Interviewer: A methionine on a loop beside a largely hydrophobic sheet marks this site on proteasome assembly chaperone 3. The binder is a nanobody, numbered sequentially along its chain.

The target is: MESKPLVISKQKTEVVCGVPTQVVCTAFSSHILVVVTQFGKMGTLVSLEPCNVANDISKPVLTTKVLLGQDEPLIHVFAKNLVAFVSQEAGNRAVLLAMAVKDKSMEGLKALKEVIRVCQVW

The starting nanobody is: EVQLVESGGGLVQPGGSLTLSCAASGSISSFILMAWYRQAPGKKRELVAGIFANGVIEYMDSVKGRFTISRDNAKNSVYLQMNSLRAEDTAVYYCAAVPFRSLSRVYWGQGTLVTVSS

Computed backbone of the complex, before any changes:
Amino acid sequence: MESKPLVISKQKTEVVCGVPTQVVCTAFSSHILVVVTQFGKMGTLVSLEPCNVANDISKPVLTTKVLLGQDEPLIHVFAKNLVAFVSQEAGNRAVLLAMAVKDKSMEGLKALKEVIRVCQVW
Amino acid sequence: EVQLVESGGGLVQPGGSLTLSCAASGSISSFILMAWYRQAPGKKRELVAGIFANGVIEYMDSVKGRFTISRDNAKNSVYLQMNSLRAEDTAVYYCAAVPFRSLSRVYWGQGTLVTVSS
Repeated sequence: MESKPLVISKQKTEVVCGVPTQVVCTAFSSHILVVVTQFGKMGTLVSLEPCNVANDISKPVLTTKVLLGQDEPLIHVFAKNLVAFVSQEAGNRAVLLAMAVKDKSMEGLKALKEVIRVCQVW
Repeated sequence: EVQLVESGGGLVQPGGSLTLSCAASGSISSFILMAWYRQAPGKKRELVAGIFANGVIEYMDSVKGRFTISRDNAKNSVYLQMNSLRAEDTAVYYCAAVPFRSLSRVYWGQGTLVTVSS
């Protein structure tokens, strides 16, 4: 029996801390794609995958990897804070995050999370 | 396994045009991202343009309005139309592709040289 995969996508444009920002979320069978862009830039591609801490399979930890773009510690922390809830709510599906965000303040982070929630496809 | 082969580079005068092509071959035929990067001497490799499987397209600011990215999923190919070329566009251009599965590596082509010079 064959069935066509259903790809669900939502998008929203919002001004975040004075900057026009587009968020697009797309659900695939194995992961969620989250794209956050400001000024039409595609900055850094980060994979966020749940993995188990040794000897405790009930408490998965997100492992981040910068696939494309500049790899620096702030990117990993910001990416986790931005989309960890997506992985958790999506049954521990991996998240691929493409983000071009200049302002990584707590205010910007909170606003971006709300836009991502408006684009919920999980 | 995936191989990416770029073509279309060359020498062109300022204001001129080139079309770059990149064809993917091998056992992986589905990519969440296909993109063009470039690297000028002494500089870091930088994104030029990317096109996601969900249709989102992104450009670096300096090429907007001059460059157009497109992909043909049936041929696993990505193209970059470069118009109004400037000397600062001189670089080796690399095709990059990311498969859908989250554990996949980024695949890179060997690069094609674009030189913009009068």

Designer: Every structure and binding effect we discuss is computed, not measured. Each trial starts from the baseline, the best design so far, and its swaps carry forward only if they improve on it.

Interviewer: First come E58G and V106I. In the binder's CDR2 loop, Glu58 hydrogen-bonds to target Thr37 and the Lys41 backbone; in CDR3, Val106 rests on target Leu67 and Leu68. Do these swaps bring stronger binding?

Designer: No, predicted binding weakens, and no reliable pose emerges. Glycine cannot make glutamate's side-chain bonds, but either swap could be responsible.

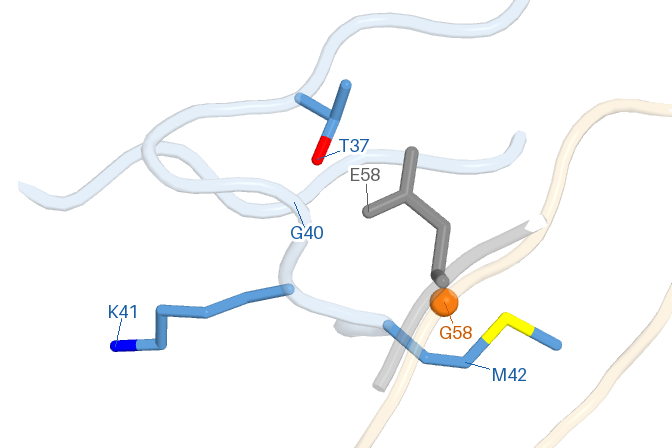
E58G is shown with the old side chain gray, the new residue orange, and target Thr37, Gly40, Lys41 and Met42 blue. In every panel, a dashed line is a polar contact in that particular model; the description keeps to bonds found in a majority of the models.

Interviewer: Binder Ser104, in CDR3, only grazes target Leu67. Does S104I reduce the hold?

Designer: Yes, the predicted hold falls sharply, leaving the binder's placement uncertain. A larger, branched side chain may not fit here.

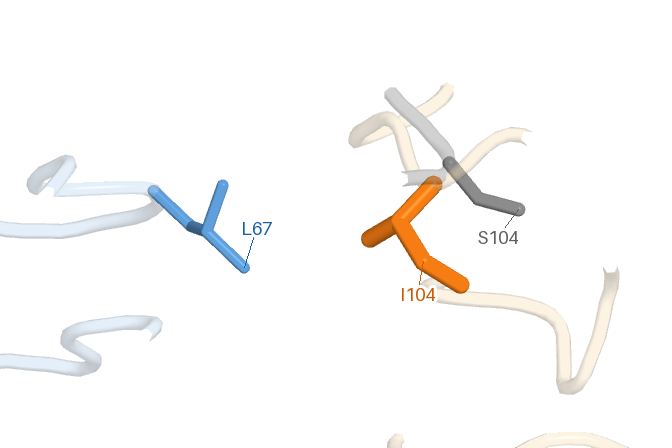
S104I is overlaid on the earlier design's pose beside target Leu67.

Interviewer: Binder Phe52 lies against target Leu33, Met42 and Ala98, while binder Arg101 has no steady partner. Would F52I with R101Q strengthen the grip?

Designer: No, the modelled grip is far weaker, with no dependable pose. Losing the broad CDR2 ring is a plausible cause, though it isn't tested alone.

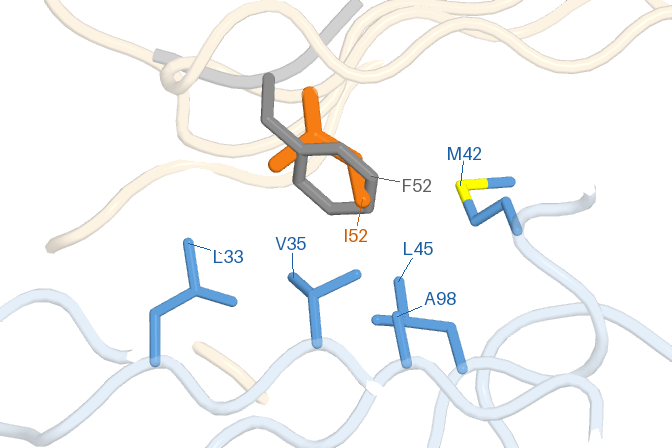
F52I is shown among target Leu33, Val35, Met42, Leu45 and Ala98.

Interviewer: R101S changes that same unengaged arginine, and V106F enlarges the valine on target Leu67 and Leu68. Is binding stronger?

Designer: No, computed binding weakens greatly, and the pose is unresolved. The ring might crowd those leucines, but the arginine could also matter indirectly.

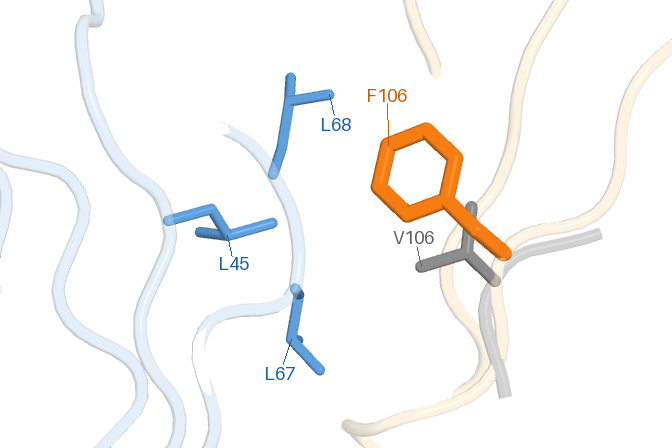
V106F appears beside target Leu45, Leu67 and Leu68.

Interviewer: The binder's own Leu33, in CDR1, touches target Met42. Does L33M loosen the hold?

Designer: Yes, the predicted hold is reduced. Without a trustworthy pose, I can only suggest that flexible methionine packs less firmly than leucine.

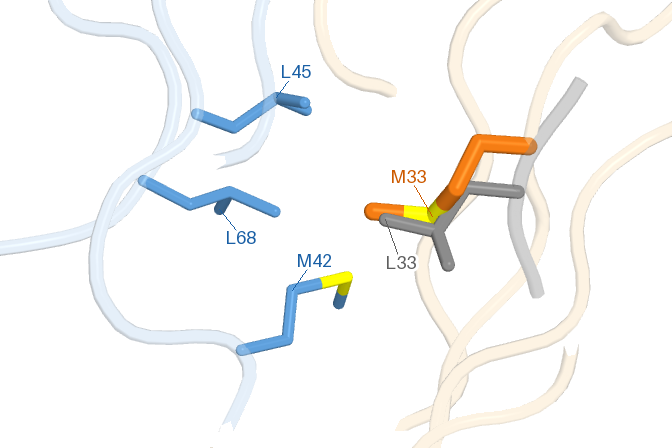
L33M is drawn with target Met42, Leu45 and Leu68.

Interviewer: Binder Asn54, in CDR2, hydrogen-bonds to target Thr26. Binder Phe100, in CDR3, meets target Phe28 and bonds through its backbone to target His31. Would N54D with F100Y strengthen the grip?

Designer: No, the expected grip weakens greatly, with no clear placement. Either the new charge or the added hydroxyl could be costly to bury.

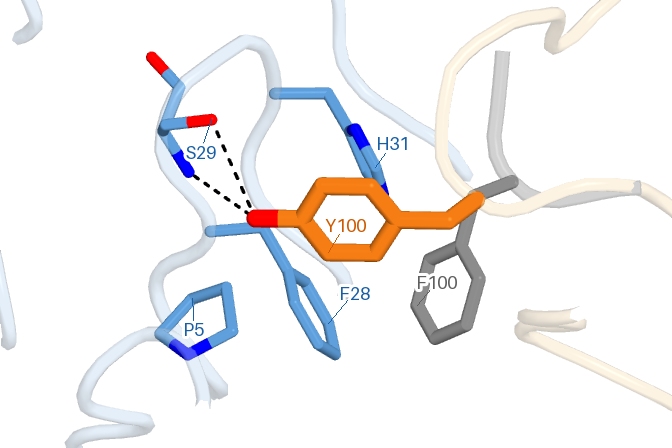
F100Y is shown near target Pro5, Phe28, Ser29 and His31.

Interviewer: L33F returns to the binder leucine on target Met42. Does it bring stronger binding?

Designer: Yes, stronger binding is predicted, and L33F joins the baseline. The ring keeps target Met42 and reaches Leu45 and Leu68, probably bridging these hydrophobic side chains with one rigid surface. Binder Phe52 also gains target Val35, and the binder's Ser104 backbone bonds to target Lys65.

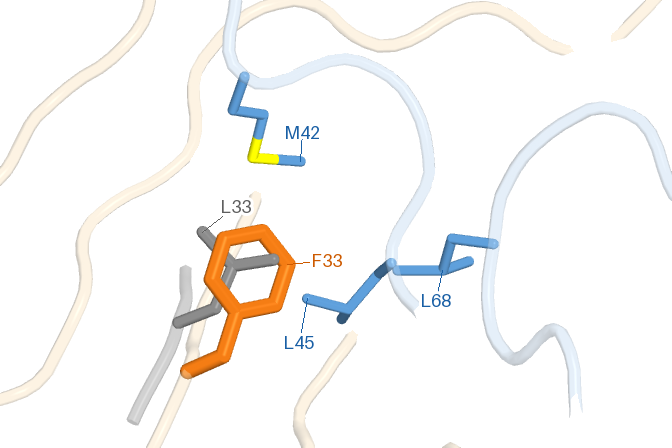
L33F is drawn with target Met42, Leu45 and Leu68.

Interviewer: Binder Glu58 now touches target Lys41 and Met42, bonding to the latter's backbone. In CDR3, Leu103 contacts target His31, Glu49 and Leu96, with a backbone bond to Ser47. Does E58L with L103I reduce the hold?

Designer: No, the predicted hold becomes firmer, and both enter the baseline. Leu58 lies along target Gly40, Lys41 and Met42, while Ile103 meets target His31, Ser47, Ala94, Val95 and Leu96. Binder Lys64 gains a bond to the target's Phe39 backbone, though binder Phe52 and Phe100 lose packing against target Met42 and His31, respectively. Better nonpolar fit may explain the gain, but neither swap can take sole credit.

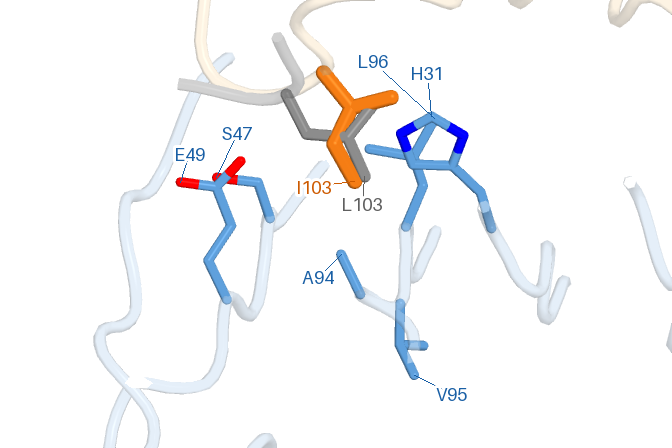
L103I appears among target His31, Ser47, Glu49, Ala94, Val95 and Leu96.

Interviewer: Binder Ile32, in CDR1, touches target Phe28 and Leu96, and Ile103 occupies the patch just described. Would I32L with I103Y strengthen the grip?

Designer: No, the modelled grip weakens sharply. Leu32 adds target Leu33, but Tyr103 retains only target His31 and Ala94, and binder Val98 leaves target Leu67. Tyrosine may be too bulky, though both swaps could contribute.

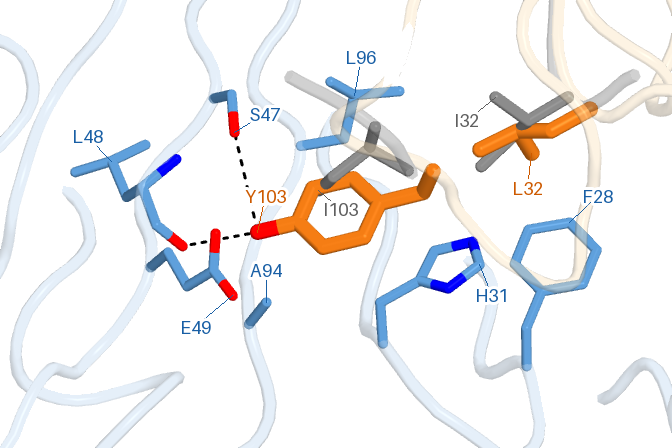
I103Y and I32L are shown with target Phe28, His31, Ala94 and Leu96.

Interviewer: Binder Phe100 sits against target Phe28, and binder Ser104 makes its backbone bond to target Lys65. Does F100I with S104I improve binding?

Designer: No, predicted binding is much weaker. Those contacts persist and Ile104 adds target Glu49, but binder Ile103 loses target Ser47. Since S104I alone also hurts the starting design, I suspect it disturbs CDR3.

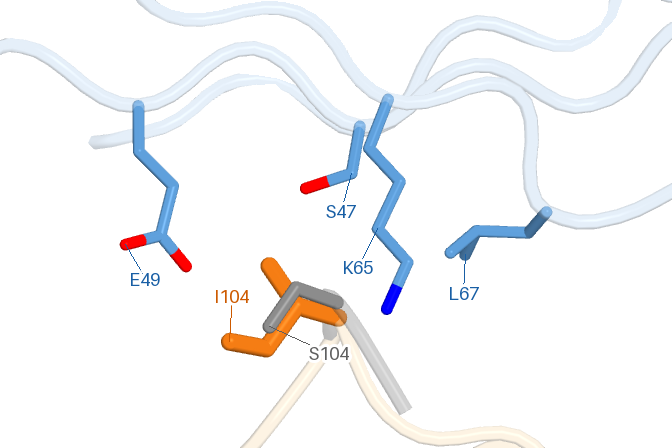
S104I appears beside target Ser47, Glu49, Lys65 and Leu67.

Interviewer: Binder Leu58 lines the target's Met42 loop, and binder Ile103 covers the patch around target Val95. Does L58Q with I103L loosen the hold?

Designer: Yes, the computed hold is reduced. Gln58 hydrogen-bonds to target Thr37 and the Met42 backbone, but Leu103 misses target Val95 and binder Lys64 loses its bond. The new polar bonds apparently don't repay the pair's losses.

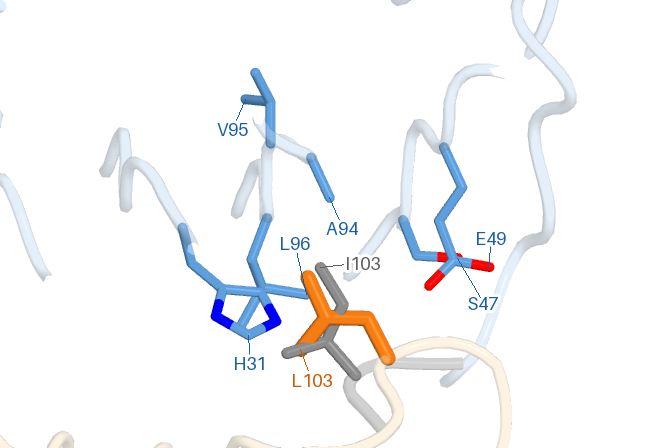
I103L is drawn with target His31, Ser47, Ala94, Val95 and Leu96.

Interviewer: Binder Ile32 and Ile103 both lean on target Leu96. Would I32R with I103P strengthen the grip?

Designer: No, the predicted grip is far weaker, and no pose is convincing. Arginine brings charge to a hydrophobic surface and proline constrains the backbone; either might be disruptive.

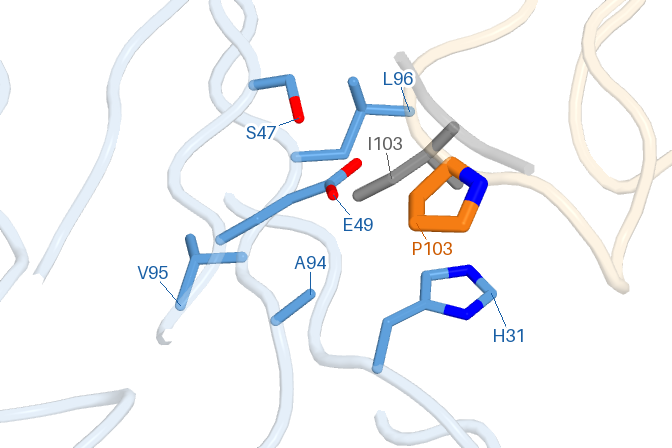
I103P is shown among target His31, Ser47, Ala94, Val95 and Leu96.

Interviewer: I32M alone replaces the isoleucine on target Phe28 and Leu96. Does stronger binding result?

Designer: No, modelled binding weakens greatly. Methionine keeps both partners and adds target His31 and Leu33, so the contacts don't explain it. Isoleucine's particular shape may matter.

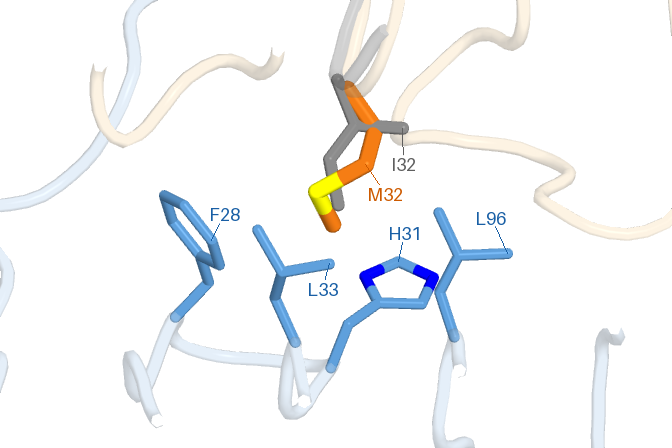
I32M appears with target Phe28, His31, Leu33 and Leu96.

Interviewer: Binder Phe33 spans target Met42, Leu45 and Leu68. Does F33M reduce the hold?

Designer: Yes, the predicted hold drops steeply. Methionine reaches both leucines but misses Met42, and binder Trp108 leaves target Leu68, despite new contacts elsewhere. A flexible chain seems a poor substitute for the ring.

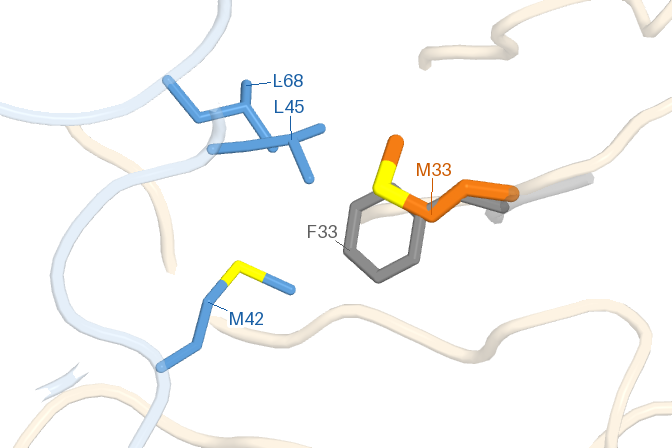
F33M is drawn beside target Met42, Leu45 and Leu68.

Interviewer: Binder Phe100 has its ring on target Phe28 and its backbone bonded to target His31. Would F100L strengthen the grip?

Designer: No, predicted binding stays roughly where it is, so the baseline keeps Phe100. Leucine preserves both interactions, suggesting that an aromatic ring is optional here.

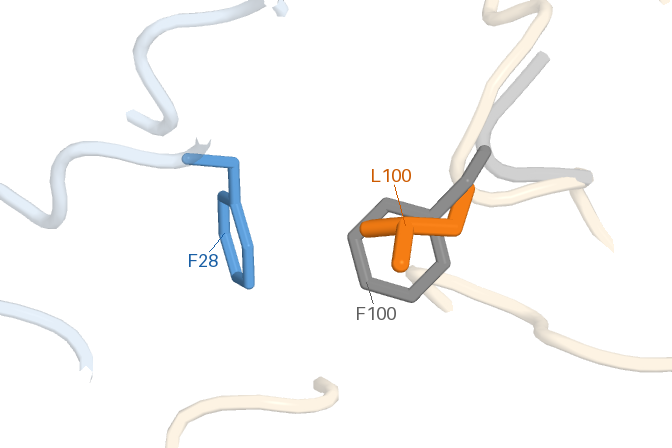
F100L is shown against target Phe28.

Interviewer: Binder Asn54 bonds to target Thr26 and touches target Leu33, while Ile103 sits in its patch around target Val95. Does N54V with I103L bring stronger binding?

Designer: No, computed binding is far weaker. Val54 touches only Thr26, without the hydrogen bond, and Leu103 loses target Ala94 and Val95. Both losses may count.

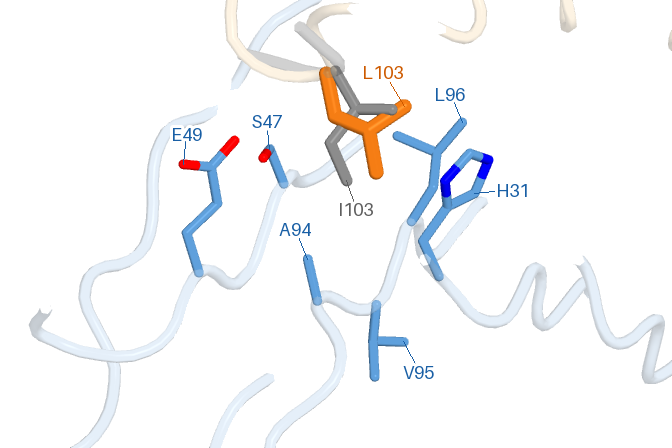
I103L appears among target His31, Ser47, Ala94, Val95 and Leu96.

Interviewer: N54M changes only that asparagine on target Thr26 and Leu33. Does it loosen the hold?

Designer: Yes, the expected hold is reduced. Methionine keeps target Leu33 but loses Thr26, which suggests the hydrogen bond is worth more than added hydrophobic bulk.

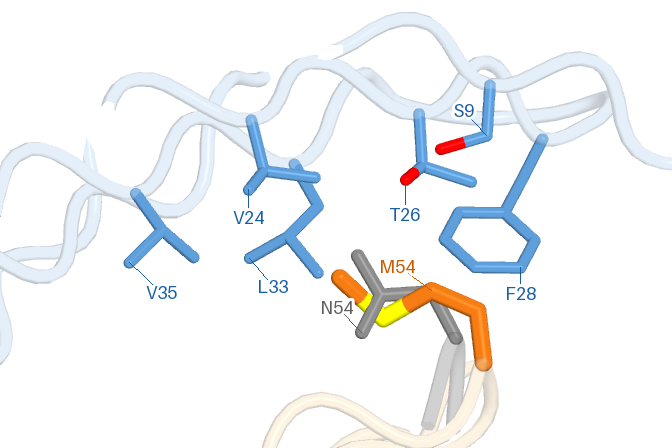
N54M is drawn with target Val24, Thr26, Phe28, Leu33 and Val35.

Interviewer: In CDR2, Val56 touches target Val24, and Leu58 follows target Gly40 through Met42. Would V56D with L58W strengthen the grip?

Designer: No, the predicted grip weakens greatly. Asp56 merely brushes target Val24 and Val35, Trp58 shifts to target Met42, Gly43 and Ala98, and binder Lys64 loses its bond. Charge beside valines, excess bulk, or both could be responsible.

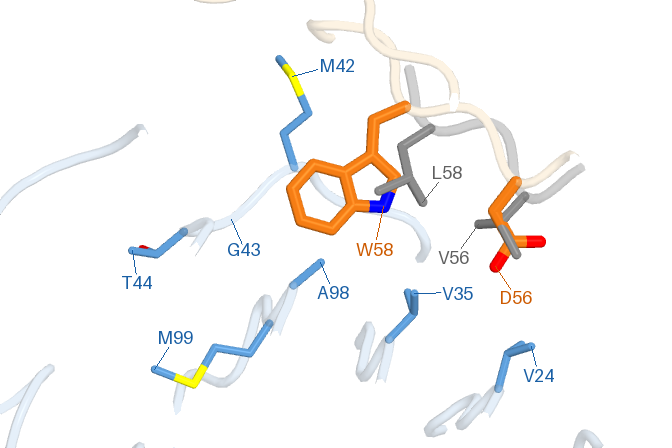
L58W and V56D are shown with target Val24, Val35, Met42, Gly43 and Ala98.

Interviewer: Binder Asn54 bonds to target Thr26, while binder Tyr59 scarcely reaches target Gly40. Does N54T with Y59S reduce the hold?

Designer: Yes, the modelled hold is much reduced. Thr54 touches Thr26 without bonding, Ser59 stays marginal, and binder Ala53 and Val56 lose target Phe28 and Val24, respectively. The pair may unsettle CDR2.

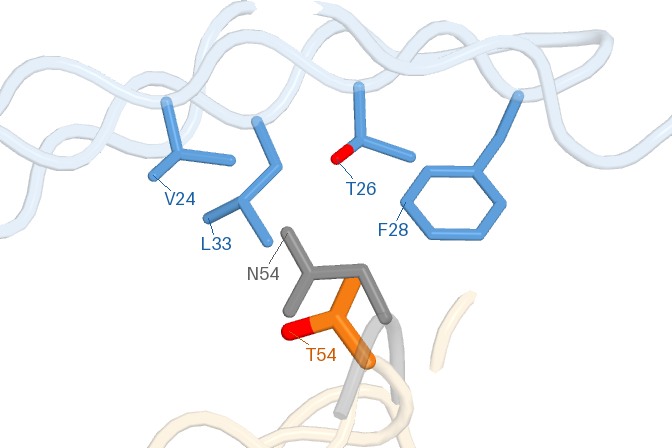
N54T appears beside target Val24, Thr26, Phe28 and Leu33.

Interviewer: Which design comes out best overall?

Designer: The one carrying L33F, E58L and L103I. It is predicted to bind far better than the start, with moderate confidence in its interface.

Its sequence is: EVQLVESGGGLVQPGGSLTLSCAASGSISSFIFMAWYRQAPGKKRELVAGIFANGVILYMDSVKGRFTISRDNAKNSVYLQMNSLRAEDTAVYYCAAVPFRSISRVYWGQGTLVTVSS

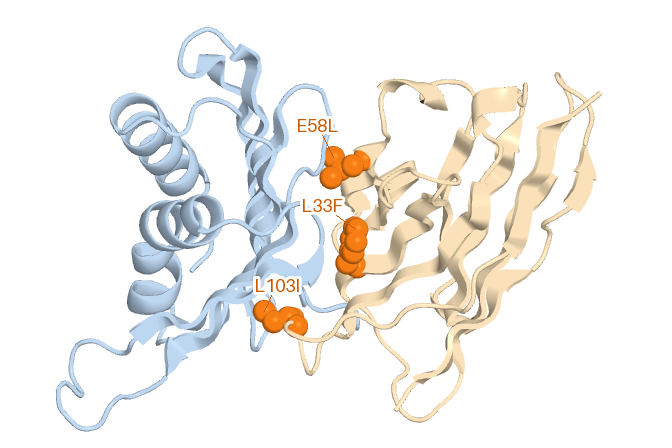
The final complex shows the target pale blue, the binder pale orange, and the side chains changed by L33F, E58L and L103I as orange spheres.

Interviewer: What does this target want from a binder?

Designer: The predictions favor closely fitted hydrophobic side chains. The clearest case is phenylalanine at binder position 33, spanning target Met42, Leu45 and Leu68. Binder Leu58 along the Met42 loop and Ile103 near target Val95 are favored as a pair. Around target Phe28, binder position 32 prefers isoleucine, while 100 accepts phenylalanine or leucine. Binder Asn54 supplies a polar anchor to target Thr26. Binder Phe52, Val56 and Val106 also look worth keeping, though that evidence comes from paired swaps.

The predictions discourage methionine at binder positions 32, 33 and 54, isoleucine at 104 and, less certainly, new charges against the hydrophobic sheet or large rings at 58, 103 and 106. They favor a side chain whose shape suits its spot over one that simply touches more of the target.